Student: An arginine on a helix of octopus CRADD meets both CDR1 and CDR2 of a designed nanobody, and I want to understand the site around it.

The target sequence is: MANKQQLRNSIKIKRCREDLVQGLDDVTIKNMVDHFLSQSFITSEEKNVIQAKETEQEKARKLLDVIHRKVESQDKQNKSKLFNGFVKCLREHNPSLATTVENADDSVPNDESVPNDELDIDNILERVKNIDLNEKMLNRILMRMGSGWESVASELGIESIKIDNVRQDNPYCTHNQKFEAFNSWRKKQAHGRGALKKLIKAIYYCSVNCNVNMNKILECIEDP

The starting nanobody is: QVQLVESGGGLVQAGGSLRLSCAASGSIANAVRVGWYRQAPGKQRELVAAIRLTDRIEYADSVKGRFTLSRDNAKNTVYLQMNSLKPEDTAVYYCNVRTESEYWGQGTQVTVSS

Tutor: That is target R127, numbering each chain sequentially rather than by an antibody scheme. Nearby lie the target's hydrophobic I124, V128 and L218 and acidic E219, E222 and D223. All structures and binding effects here are computed estimates that still need experimental confirmation. Each trial makes substitutions in the baseline, the best nanobody so far.

Student: Binder R52 forms salt bridges with target E222 and D223. Does R52->D help, hurt or make no difference?

Tutor: It is predicted to hurt. The aspartate sits close to E222, so repulsion probably replaces attraction.

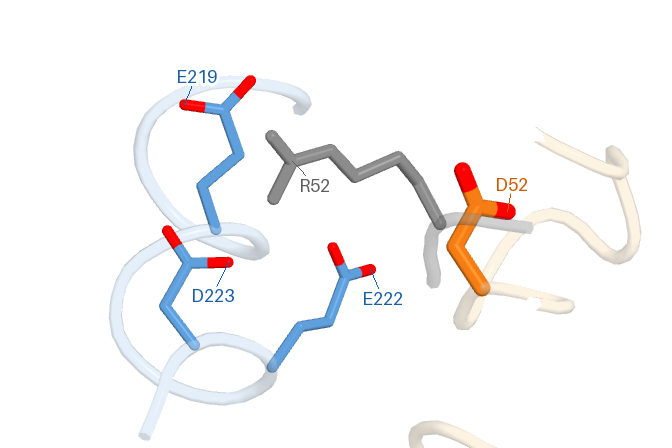
R52->D beside target E219, E222 and D223, with the old side chain gray, the new one orange and target residues blue. In every panel, a dashed line is a polar contact in that particular model; some don't hold up in repeat predictions, and the text doesn't count them.

Student: Binder L53 nestles among target I124, R127, V128, L218 and E222. Does L53->Y gain or lose affinity?

Tutor: It loses a great deal of predicted affinity. No reliable binding arrangement emerges, perhaps because tyrosine is too bulky for the space leucine fills.

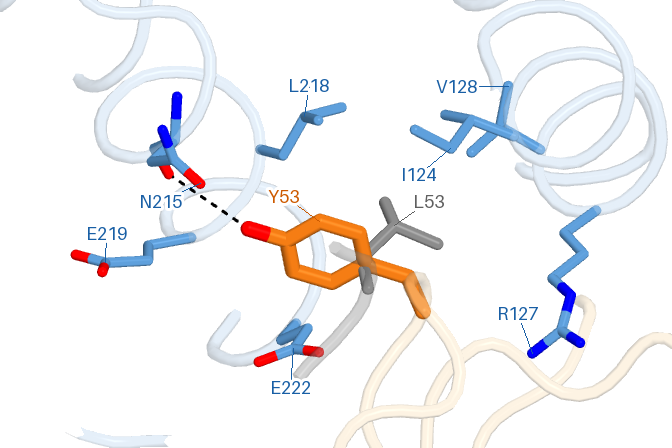
L53->Y among target I124, R127, V128, L218 and E222.

Student: Binder V32 touches target R127 and I131, T54 touches L119 and N215, and R98 hydrogen-bonds to the I221 backbone. Do V32->D, T54->N and R98->Y together make a poorer binder?

Tutor: Yes, a far poorer one in the prediction, with no dependable placement. Putting a charge against hydrophobic I131 may be costly, but the substitutions cannot be separated.

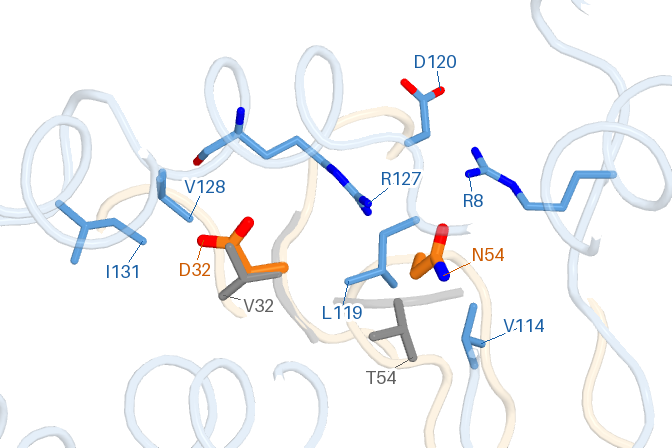
T54->N and V32->D laid onto the baseline pose, near target L119, R127 and I131.

Student: How would you rate R52->Y, replacing the arginine paired with target E222 and D223?

Tutor: Neutral, as modelled. Tyrosine rests against E222 without salt bridges, while binder V32 and R56 lose contact with target R127 and E112, respectively. Position 52 apparently does not need a positive charge.

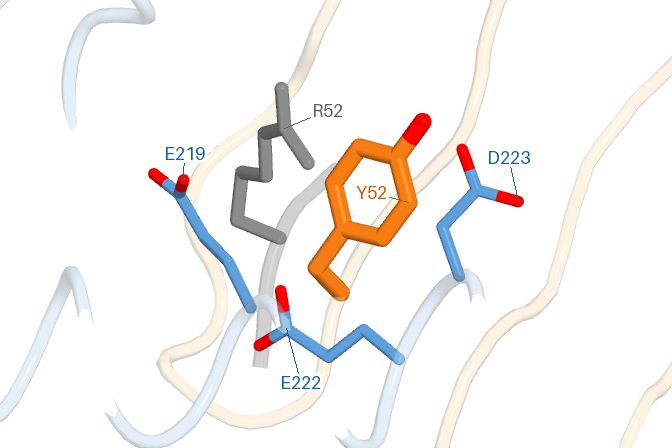
R52->Y beside target E219, E222 and D223.

Student: Binder R98 bonds to the backbone of target I221. Does R98->T gain or lose affinity?

Tutor: Neither; predicted affinity is about the same. Threonine makes no lasting contact, and binder T54 picks up target V114. The backbone bond seems dispensable.

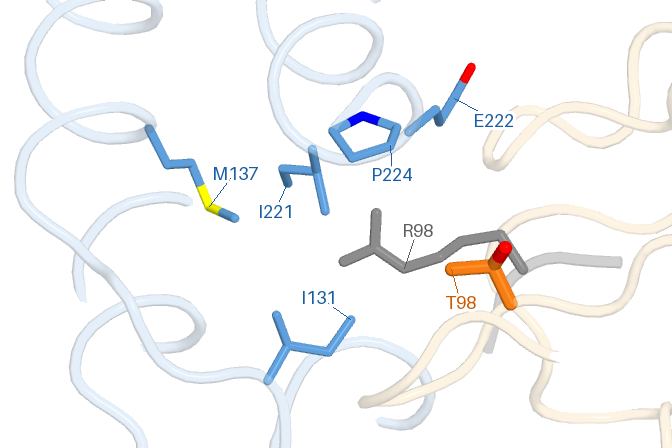
R98->T near target I221, E222 and P224.

Student: Binder N30 touches target R127, Y59 has no stable partner, and E100 grazes target N130 and I131. Is the variant with N30->L, Y59->R and E100->D a poorer binder?

Tutor: No, it is predicted to bind better and becomes the baseline. L30 lies against target E126 and R127, R59 touches target N110 and bonds to it through its own backbone, and D100 remains peripheral. Leucine may cover the nonpolar stems of those charged side chains, though no substitution earns the credit alone.

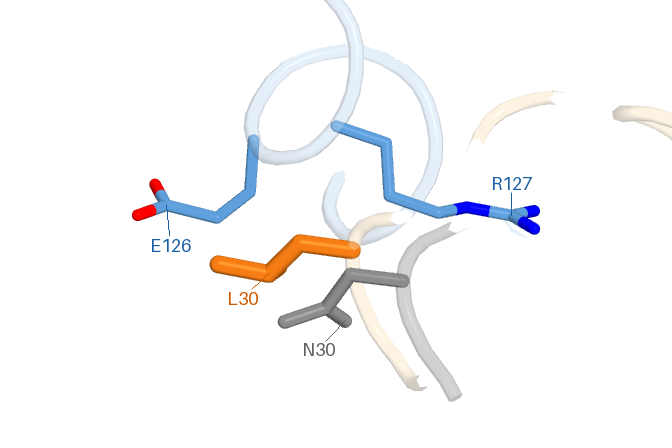
N30->L beside target E126 and R127.

Student: Binder D55 forms salt bridges with target R8 and R127 and a backbone bond with V108. How does D55->G rate when combined with R59->Y and D100->E, reversing those recent substitutions?

Tutor: It hurts predicted binding. Glycine holds no steady contact, Y59 only brushes target N110, and E100 stays marginal. Lost contacts or a more flexible CDR2 could be responsible.

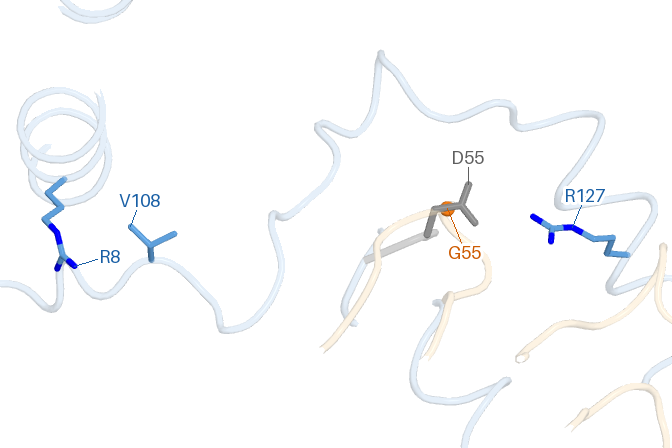
D55->G near target R8, V108 and R127.

Student: The backbone of binder E58 hydrogen-bonds to target N110. Does E58->K gain or lose affinity?

Tutor: It gains predicted affinity and is carried forward. Lysine itself has no steady partner. Binder R52, R56 and R98 gain contacts with target R127, V114 and P224, respectively, while T54, D55 and R56 lose theirs with N215, R8 and E219. That exchange gives no clear explanation, but a positive charge plausibly suits this acidic surface.

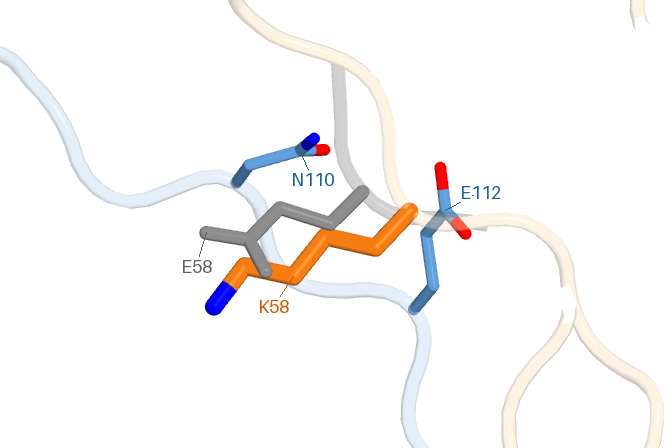
E58->K near target N110 and E112.

Student: Binder V32 rests against target R127 and I131. Is V32->Q a poorer binder?

Tutor: Yes, it is predicted to be far poorer. Glutamine still touches I131 and hydrogen-bonds to the R127 backbone, but that apparently cannot replace the fit of a compact hydrophobic side chain.

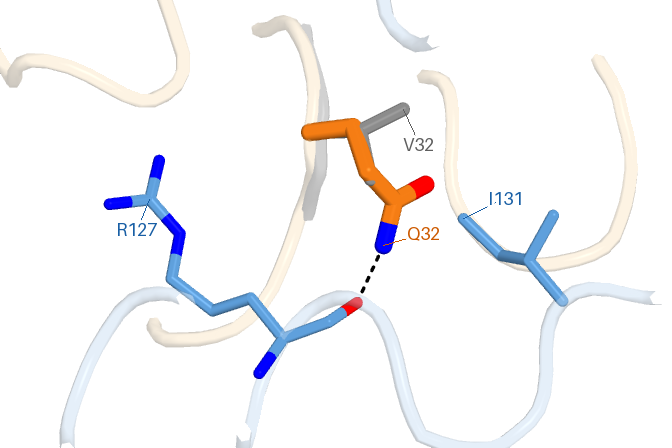
V32->Q beside target R127 and I131, with the old binder laid onto the new pose.

Student: Binder L53 fills the hydrophobic patch, D55 pairs with target R127, and D100 now touches target N130. Rate L53->V, D55->R and D100->Y together.

Tutor: They hurt predicted binding badly, and the nanobody shifts. Valine lacks leucine's contacts with target V128 and I221 and its backbone bond to R127. R55 pairs with target D106 and D120 but approaches positive R8 and R127, while Y100 still touches N130. Poorer packing and repulsion may both contribute.

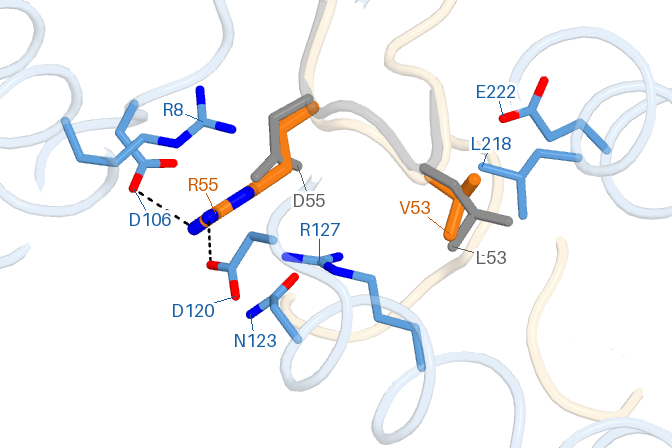
L53->V and D55->R near target R8, D106, D120, R127 and L218, with the old binder laid onto the new pose.

Student: Binder L30 covers target E126 and R127, while K58 has no regular partner. Does L30->H with K58->S gain or lose affinity?

Tutor: It loses predicted affinity. Histidine touches only R127, and serine finds no partner either. Reduced packing, the missing positive charge or both could explain it.

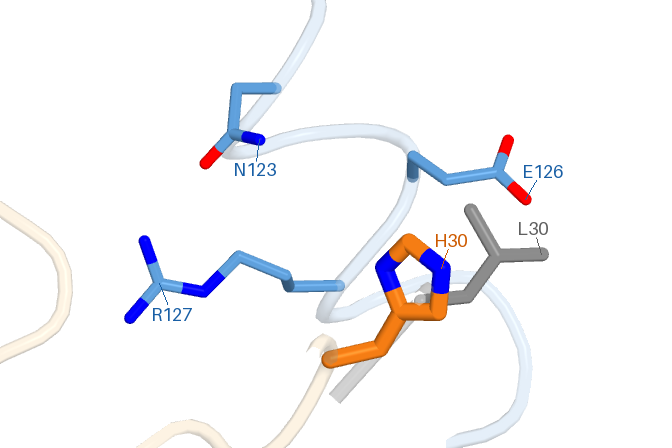
L30->H beside target N123, E126 and R127.

Student: Binder R33 bonds to the target's E222 backbone and pairs with D223, and L53 sits against target V128 and L218. Do R33->E and L53->K make a poorer binder?

Tutor: Yes, far poorer by prediction, and the complex has no well-defined arrangement. Glutamate would face acids and lysine would enter a hydrophobic patch, so either might disrupt it.

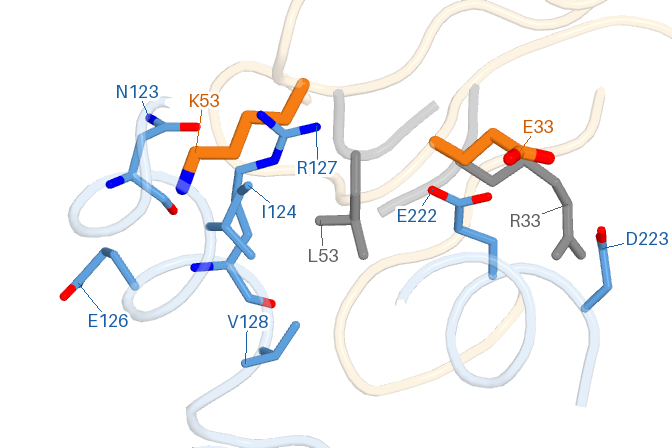
L53->K and R33->E laid onto the baseline pose, near target R127, V128, E222 and D223.

Student: The backbone of binder A31 bonds to target R127, V32 touches R127 and I131, and T54 touches V114 and L119. How do A31->P, V32->D and T54->N rate?

Tutor: They hurt greatly in the prediction, leaving the placement uncertain. V32->D and T54->N also appear in an earlier large loss, which casts suspicion on them, though proline could distort CDR1 too.

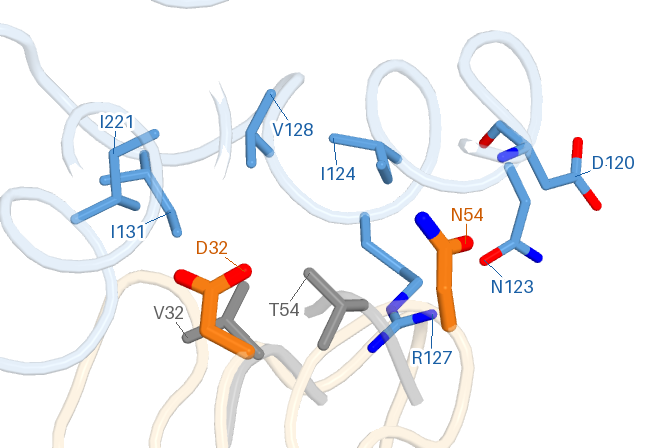
T54->N and V32->D laid onto the baseline pose, near target I124, R127 and I131.

Student: Binder R52 still pairs with target E222 and D223, and its backbone bonds to R127. Does R52->N gain or lose affinity?

Tutor: Neither; computed affinity holds, and the baseline stays. Asparagine keeps the backbone bond and touches E222, while binder K58 takes over the D223 salt bridge, possibly compensating.

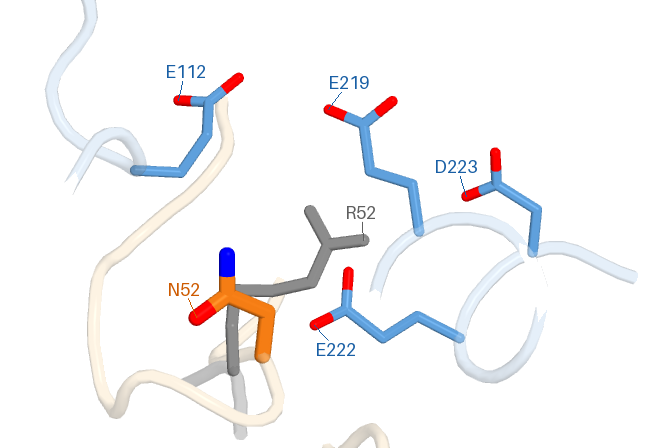
R52->N near target E112, E219, E222 and D223.

Student: Binder D55 has its salt bridge to target R127. Is D55->L a poorer binder?

Tutor: No, it is predicted to be equivalent and is not kept. Leucine makes a backbone bond with target V108, and binder I57 gains contacts with target S107 and N110. These may offset the lost salt bridge.

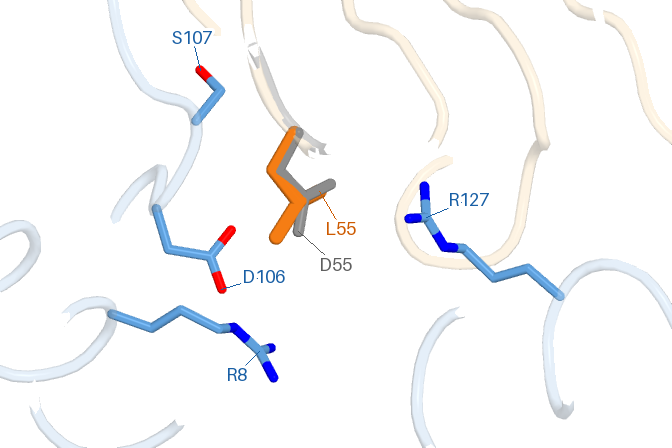
D55->L near target R8, D106, S107 and R127, with the old binder laid onto the new pose.

Student: Binder R56 bonds to the target's S113 backbone and touches V114. Does R56->E help or hurt, or is it neutral?

Tutor: Neutral in the prediction, so R56 stays. Glutamate lies against target E112 and V114, and binder R52 gains a bond to the target's N215 backbone. Charge seems to matter little at 56.

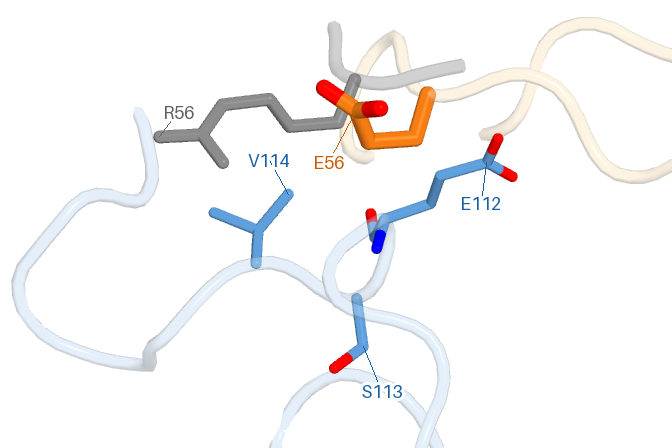
R56->E beside target E112, S113 and V114.

Student: With binder L53 in the hydrophobic patch and D55 paired to target R127, does L53->D plus D55->R gain or lose affinity?

Tutor: It loses heavily in predicted affinity, and no trustworthy pose remains. Aspartate would bury a charge near target E222 and arginine could repel R127, but their shares are unknown.

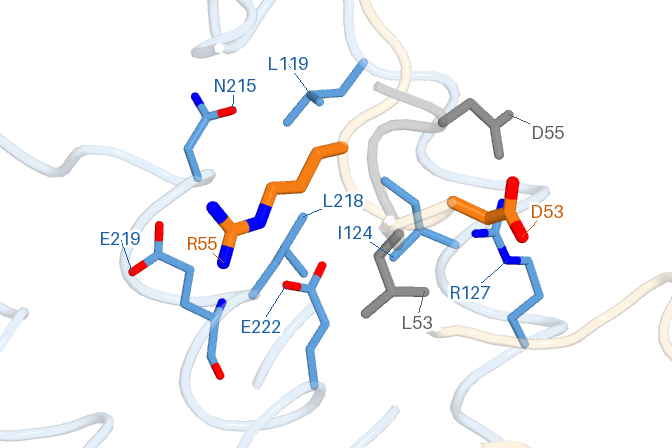
L53->D and D55->R laid onto the baseline pose, near target I124, R127, L218 and E222.

Student: Binder R33 and R52 both engage target E222 and D223. Do R33->F and R52->P make a poorer binder?

Tutor: No, the variant is predicted to bind better and becomes the baseline. F33 only skims E222, P52 grazes R127 and E222, and binder A31 loses its bond to R127. However, binder K58 now pairs with target E219, and R98 takes over D223 and the E222 backbone. Removing neighboring arginines may free those acids for other partners, or proline may stiffen CDR2, but neither substitution is tested alone.

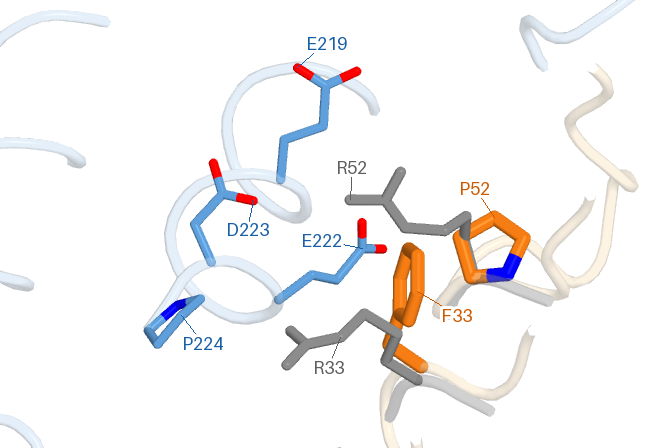
R52->P and R33->F near target E219, E222, D223 and P224.

Student: Which design is best overall?

Tutor: That one, which is predicted to bind far better than the start. It carries N30->L, R33->F, R52->P, E58->K, Y59->R and E100->D.

Its sequence is: QVQLVESGGGLVQAGGSLRLSCAASGSIALAVFVGWYRQAPGKQRELVAAIPLTDRIKRADSVKGRFTLSRDNAKNTVYLQMNSLKPEDTAVYYCNVRTDSEYWGQGTQVTVSS

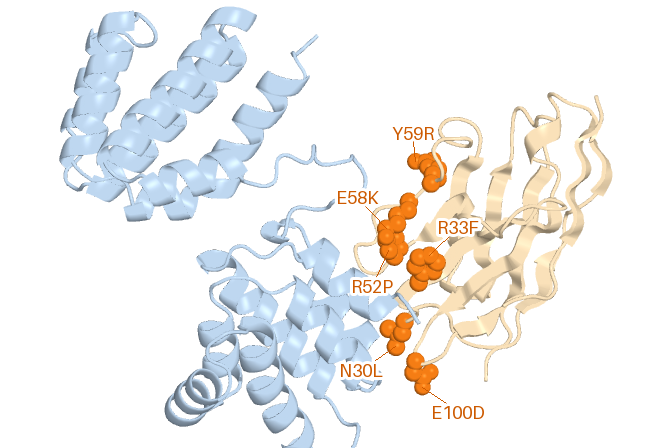
The final complex, with the target pale blue, the binder pale orange and side chains that differ from the start as orange spheres.

Student: What does this target want from a binder?

Tutor: The predictions favor well-fitted hydrophobic side chains around target R127. Binder L53 is central, touching target V128, L218 and I221 while its backbone bonds to R127 and E222. Compact valine suits position 32, T54 covers target V114 and L119, and L30 lies along E126 and R127, although its benefit is never isolated.

They also favor positive residues facing the acidic edge. Binder K58, the only substitution that improves the design on its own, ends up paired with target E219 and E222, and R98 pairs with D223. Yet many salt bridges appear replaceable: 52 tolerates uncharged residues, 55 accepts leucine, 56 accepts a charge reversal, and F33 with P52 outperforms the original arginines.

The predictions argue against tyrosine at 53, glutamine at 32 and aspartate at 52. Charged or smaller residues at 53, aspartate at 32, asparagine at 54 and arginine at 55 also look risky, though that evidence comes only from combined substitutions.